Student: A glutamate on the target's first helix sits ringed by a binder lysine, arginine and tyrosine. It belongs to a HAD superfamily hydrolase (TIGR01509 family) from Longispora, possibly a single domain, facing a 94-residue minibinder.

Target: MRLMHAELGWPLRTAPASAVWVERRVAELLSTGTRWRPGAVELLAELRAAGVPTALVTATRRCVVSRIPGLVGFTVVVCGDDVAQSKPHPEPYRAAIRSLGVPAGGCVAVEDTVIGATSAAGAGCAVLLAAEEPVPGYSWTESLHGVDAEYLRRLLPRPA

Starting design: GRKLVVIIPALFYGYDYFLDNYNSFTVKQLLRIIKKGIKVLKKKGEKRVVNALKILKKKLKKDPSRLKLYLSPEYRDFLSIAVLQMIKEGEFYV

Co-folded model of the target and the binder:
Amino acid sequence: MRLMHAELGWPLRTAPASAVWVERRVAELLSTGTRWRPGAVELLAELRAAGVPTALVTATRRCVVSRIPGLVGFTVVVCGDDVAQSKPHPEPYRAAIRSLGVPAGGCVAVEDTVIGATSAAGAGCAVLLAAEEPVPGYSWTESLHGVDAEYLRRLLPRPA
Amino acid sequence: GRKLVVIIPALFYGYDYFLDNYNSFTVKQLLRIIKKGIKVLKKKGEKRVVNALKILKKKLKKDPSRLKLYLSPEYRDFLSIAVLQMIKEGEFYV
Repeated sequence: MRLMHAELGWPLRTAPASAVWVERRVAELLSTGTRWRPGAVELLAELRAAGVPTALVTATRRCVVSRIPGLVGFTVVVCGDDVAQSKPHPEPYRAAIRSLGVPAGGCVAVEDTVIGATSAAGAGCAVLLAAEEPVPGYSWTESLHGVDAEYLRRLLPRPA
Repeated sequence: GRKLVVIIPALFYGYDYFLDNYNSFTVKQLLRIIKKGIKVLKKKGEKRVVNALKILKKKLKKDPSRLKLYLSPEYRDFLSIAVLQMIKEGEFYV
């Protein structure tokens, strides 16, 4: 917050308190006002019931993610502060795959950004891009409604 | 038969898009976010945040080279307050 206090003409000595306030306010807004992507809750429930391991790879900091009560039941969570290289670098996805103890060829990433899709593909994951518009080179859906484990399994590379 | 593992960042509408794309925003895109943020936060009584956003808006309009400064992580964290409120109200489109 020091750069922002200088820009705003605010006292530099209060910048640490502003940083804490911003962090707490972001966590509060995420925990109380999140909009789930259509079909996301149903998909998570199905994957958990089917015993499919799940991971979260997010640019959000761990101190914020830990305050969101709906983000439970993941086998692995990789937060923005867990890695030196952010998306589109493959490091966040490689860290998740390593922690899961699985081959990348068995992983499907359900991403909503090209930057995130690039990171996942660079780590060797199959990718489903959930976005309003298709992007050439990616499997695409507008909504997660109707996406299930069988749908996602079909995105994996064919076995030899 | 094939073992499946799913990695799902696409759970929430809009916020991961904001975070992932922050360093790629243009002056026009950032001003649009700030302007909409002022509108939605003003209705919520967030006076200090609104006043800060108004100053940032004026400075960026006057000197677009401030974009490099405003794309730093502390500005992203601050603007997240506005973006999350916009998402909550259905006002953030990607």

Tutor: The binder also lays a strand between target strands and rests helices against the target's helical front end. All structures and binding effects here are computed, not measured in a laboratory.

Student: Is the binder substitution Y17E beneficial, detrimental or neutral?

Tutor: Beneficial, by prediction, so this candidate becomes the current lead. In the binder's first helix, glutamate touches target Thr113 just as tyrosine does. Binder Ile8 gains a backbone hydrogen bond to target Val57, while binder Ala10 loses those to Arg37 and Val110. The contacts leave the gain unexplained.

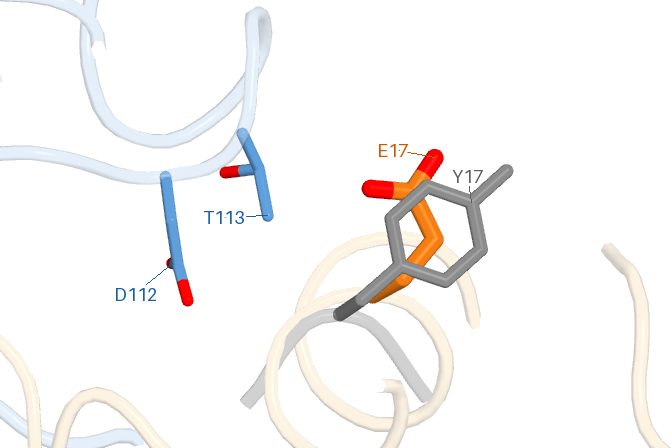
Y17E beside target Asp112 and Thr113, with the old side chain gray, the new one orange and target residues blue. Only one of the repeated predictions is pictured each time, with dashes for its possible hydrogen bonds; the description keeps to bonds found in a majority of the models.

Student: Would A52Y bind less well than the current lead?

Tutor: No, it is predicted to bind about as well, and the lead stands. Alanine in the binder's third helix touches target Leu8 and Trp10. Tyrosine keeps only Trp10, so the extra bulk seems to buy nothing.

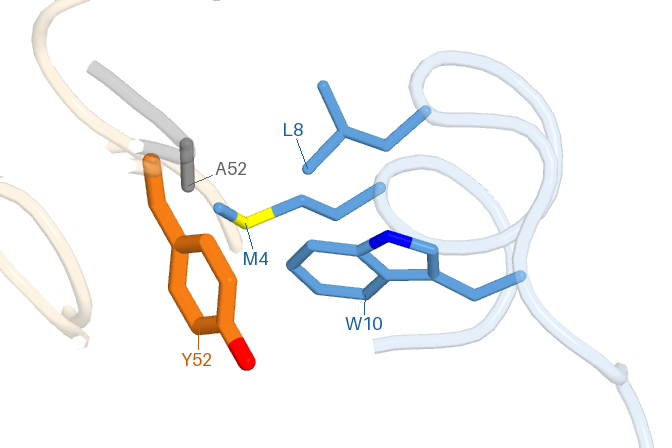
A52Y with target Met4, Leu8 and Trp10.

Student: Does R48I improve binding, or is it a liability?

Tutor: Neither; it is modelled as neutral and is not kept. Arginine and isoleucine both lean on target Trp10 from the third helix, suggesting that a hydrocarbon surface suffices here without the charge.

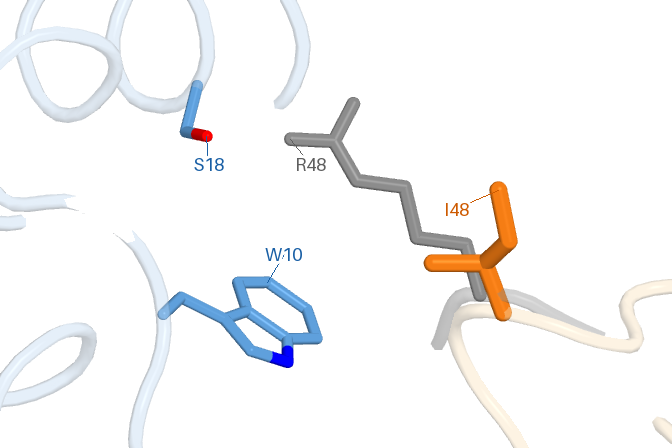
R48I near target Trp10 and Ser18.

Student: Does K59Y with R76M bring a gain of affinity?

Tutor: No, predicted affinity falls sharply. Binder Lys59, in the third helix, makes a salt bridge and a hydrogen bond with target Glu7, which tyrosine only grazes. In the fifth helix, methionine drops Arg76's hydrogen bond to the target's Ala59 backbone. Either loss could matter.

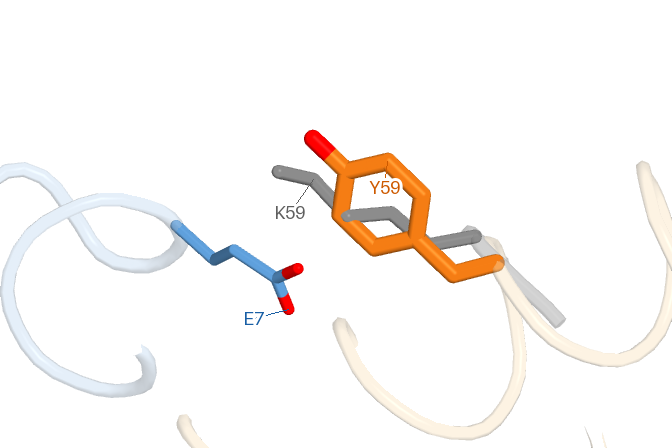
K59Y beside target Glu7.

Student: Should V49M count as a gain-of-binding variant?

Tutor: No, computed binding is about level, so valine stays. Both side chains meet target Trp21 from the third helix, and the longer methionine finds no new partner.

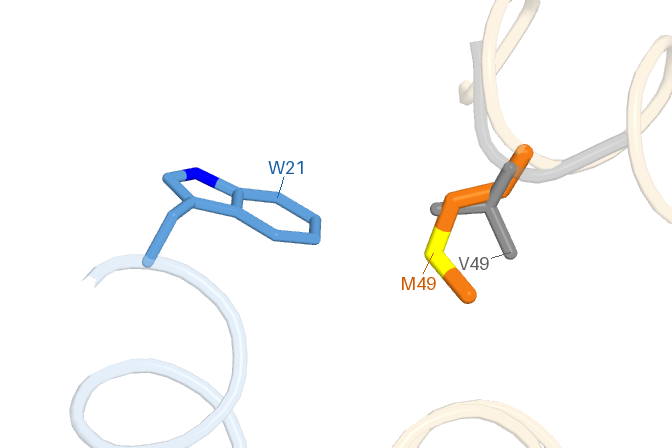
V49M against target Trp21.

Student: Which label fits L4Y with R76L?

Tutor: Detrimental, the predictions say. Just before the binder's strand, Leu4 nestles among target Val52, Val108, Ala149, Leu152 and Leu156. Tyrosine hydrogen-bonds to Ala149's backbone but loses Val108 and Leu152, perhaps fitting the hollow poorly. Leucine at 76 also gives up the bond to target Ala59, so the blame cannot be assigned.

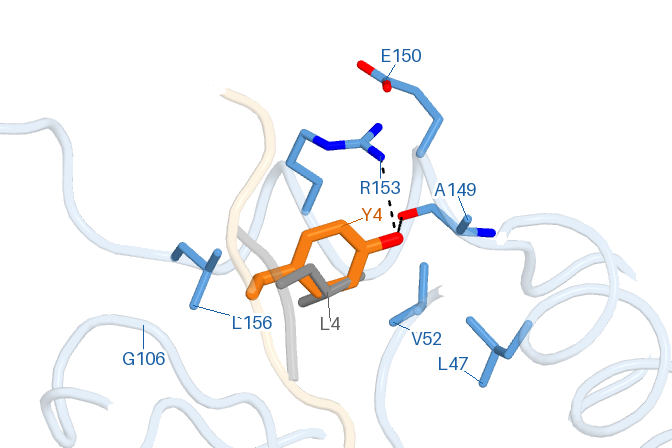
L4Y among target Val52, Ala149, Arg153 and Leu156.

Student: Would L11N with Y75I bind less well than the lead?

Tutor: Yes, it is expected to. Binder Leu11, in the loop after the strand, touches target Ala40 and pairs backbones with Arg37. Asparagine loses both and meets Trp36. Isoleucine at 75, in the fifth helix, keeps target Leu3 and Met4 but lacks tyrosine's hydrogen bond to Leu3's backbone. Either change may contribute.

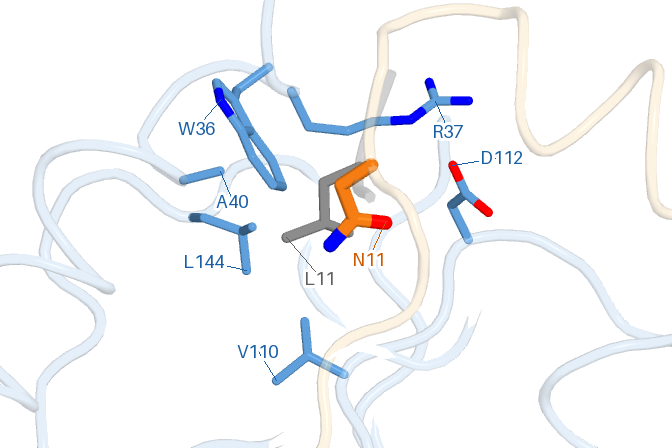
L11N near target Trp36, Arg37 and Ala40.

Student: Is L11R with R48M an improvement or a liability?

Tutor: A predicted liability. Arginine at 11 also abandons target Arg37 and Ala40, lying against Trp36 and Leu71, oily company for a charge. Methionine at 48 preserves the contact with target Trp10. Since isoleucine is tolerated there, position 11 is the likelier cause.

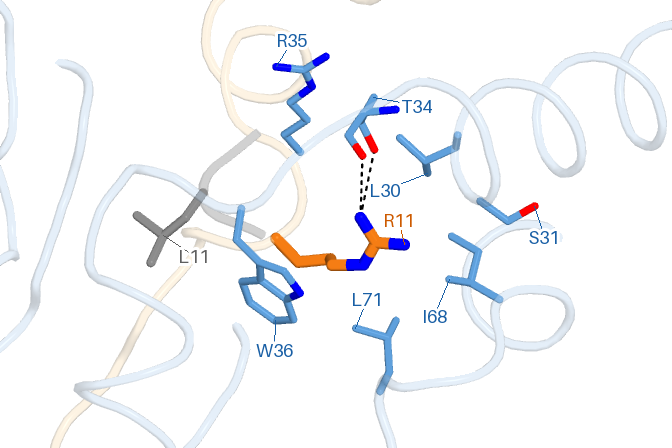
L11R with target Trp36 and Leu71.

Student: Does I7D with L11E raise affinity?

Tutor: No, it lowers modelled affinity. On the binder's strand, Ile7 contacts target Ala55, Val57, Tyr93 and Cys107. Aspartate hydrogen-bonds to Val57 and Tyr93, but sits near the like charge of Glu111, and the strand's backbone pairing frays. Glutamate at 11 shifts to target Trp36 and Leu71, as arginine does. Both substitutions plausibly pay for putting charge in nonpolar surroundings.

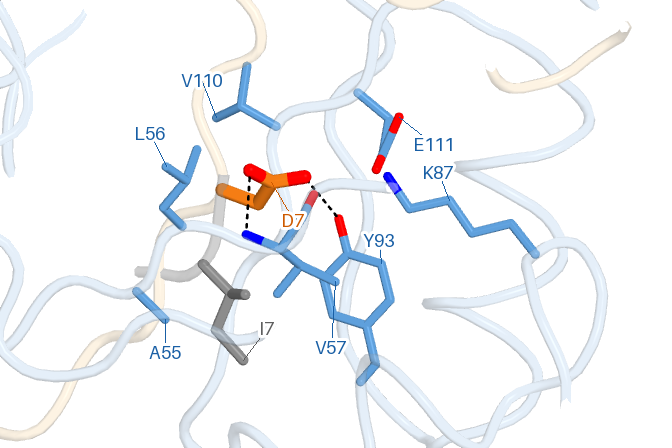
I7D among target Ala55, Val57, Tyr93 and Glu111.

Student: Should E17R with Y75S be considered a gain in binding?

Tutor: No, it is predicted to lose binding. Arginine at 17 keeps target Thr113 and adds a salt bridge to Glu132 and a bond to Asp112's backbone, but approaches the positive Arg37. Serine at 75 loses target Leu3 and scarcely reaches Met4. The new bonds apparently cannot offset the repulsion, the lost packing, or both.

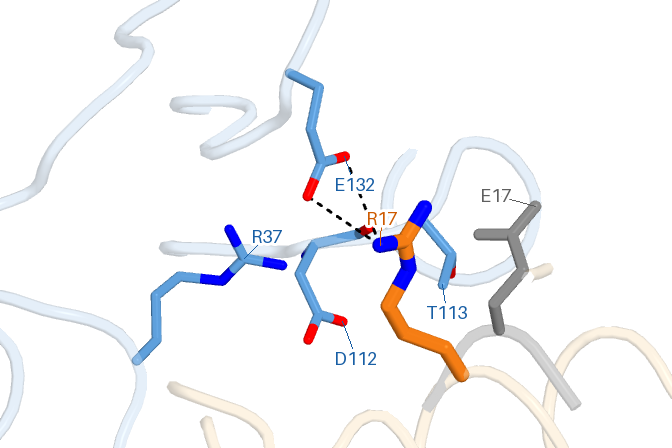
E17R near target Arg37, Asp112, Thr113 and Glu132.

Student: How would you label P9G with L56M?

Tutor: Beneficial in the predictions, and both substitutions join Y17E in the current lead. At the end of the binder's strand, Pro9 rests against target Glu111. Glycine instead makes backbone hydrogen bonds with target Lys87 and Val110, and binder Ala10 regains its bonds to Arg37 and Val110. In the third helix, Leu56 contacts target Leu8, whereas methionine only brushes Leu8 and Met4.

Student: Why might glycine suit that spot?

Tutor: Proline is rigid and has no amide hydrogen to donate, while glycine can bend and donate one. That is a plausible explanation, though neither substitution appears alone.

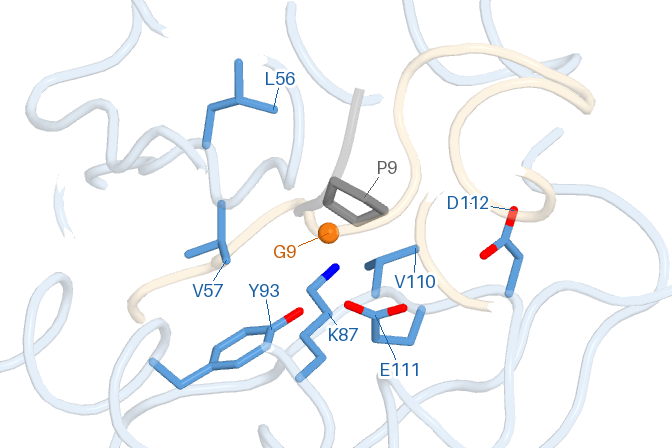
P9G beside target Lys87, Val110 and Glu111.

Student: Would R66Y with L84T bind less well than this lead?

Tutor: Yes, much less well, by prediction. Binder Arg66, in the fourth helix, forms a salt bridge with target Glu7, which tyrosine hardly reaches. In the fifth helix, Leu84 covers target Val26, Leu29 and Leu30, and the smaller, more polar threonine loses Val26. Both the charge pair and the hydrophobic cover may count.

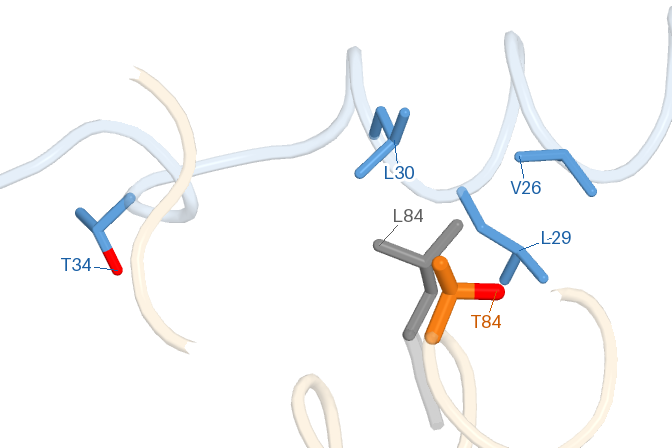
L84T facing target Val26, Leu29 and Leu30.

Student: Does Y13E help or hurt?

Tutor: Neither; it is computed to be neutral, and tyrosine stays. In the loop before the binder's first helix, Tyr13 lies against target Arg37 and Pro38 and pairs backbones with Arg35. Glutamate retains only Pro38, so the other contacts look dispensable.

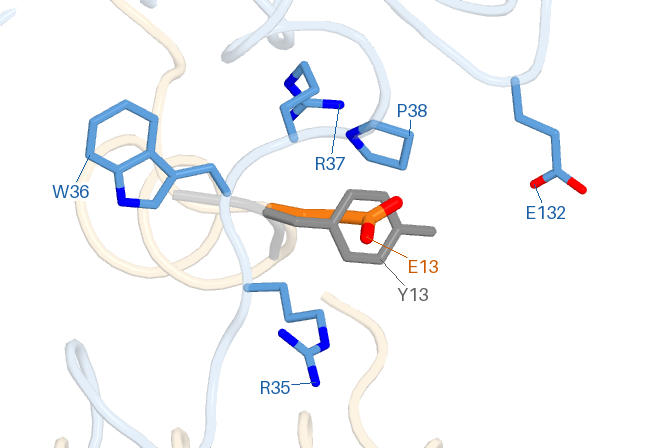
Y13E near target Arg35, Arg37 and Pro38.

Student: Is R2Q with L4K a gain-of-affinity pair?

Tutor: No, expected affinity is about unchanged, so neither is adopted. At the binder's tip, glutamine trades arginine's bonds to the target's Leu156 and Pro157 backbone for a touch on Gly106. Lysine at 4 keeps target Arg153 and Leu156 but leaves the rest of leucine's hollow. This end seems forgiving, which hints that R76L matters in the earlier L4Y candidate.

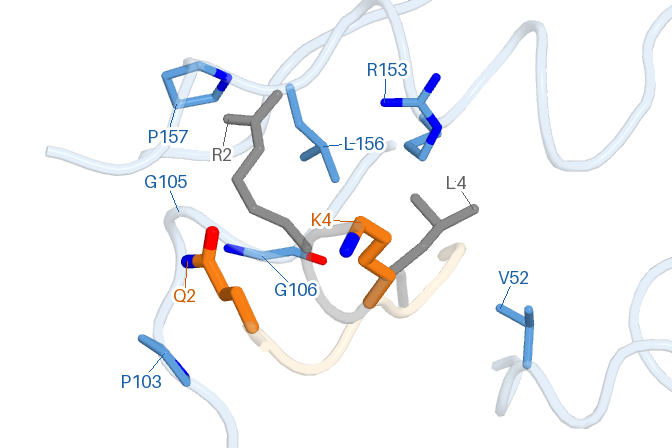
L4K and R2Q near target Gly106, Arg153, Leu156 and Pro157.

Student: Should V5N with L19T count as gaining binding?

Tutor: No, predicted binding is about the same, and the lead holds. On the binder's strand, asparagine loses valine's contact with target Pro53 but keeps the backbone pairing with Gly106 and Val108, adding a bond to Gly106. In the first helix, Leu19 touches target Ala59 and Thr60, while threonine just skims Ala59. The intact pairing may be why so little changes.

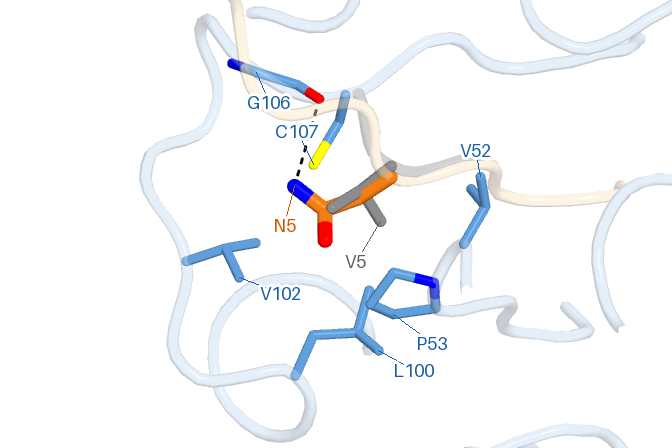
V5N among target Pro53, Val102, Gly106 and Cys107.

Student: Which design comes out best overall?

Tutor: The one carrying P9G, Y17E and L56M. It is predicted to bind better than the start, with a confidently modelled interface.

Final design: GRKLVVIIGALFYGYDEFLDNYNSFTVKQLLRIIKKGIKVLKKKGEKRVVNALKIMKKKLKKDPSRLKLYLSPEYRDFLSIAVLQMIKEGEFYV

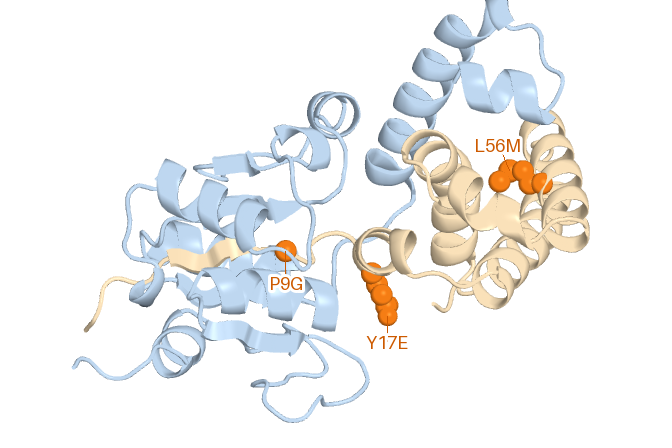
The final complex, with the target pale blue, the binder pale orange and side chains that differ from the start as orange spheres.

Student: So what does this target want from a binder?

Tutor: The predictions favor a strand at binder positions 5 to 8 that pairs with target Ala55, Val57, Val108 and Val110. They favor nonpolar side chains at 7 and 11, with glycine at 9 leaving the backbone free to bond. Glutamate is preferred over tyrosine at 17.

On the helices, they favor positive Lys59 and Arg66 around target Glu7, Tyr75 over target Met4, Leu84 on the patch around target Val26, and arginine at 76. Evidence for these, and for positions 7, 9 and 11, comes from paired substitutions, so individual shares are uncertain.

Binder positions 2, 4, 5, 13, 19, 48, 49 and 52 tolerate some change without predicted gain. Avoid charge at 7, polar side chains at 11, and above all stripping a positive partner from target Glu7, a feature of both candidates with the largest predicted losses.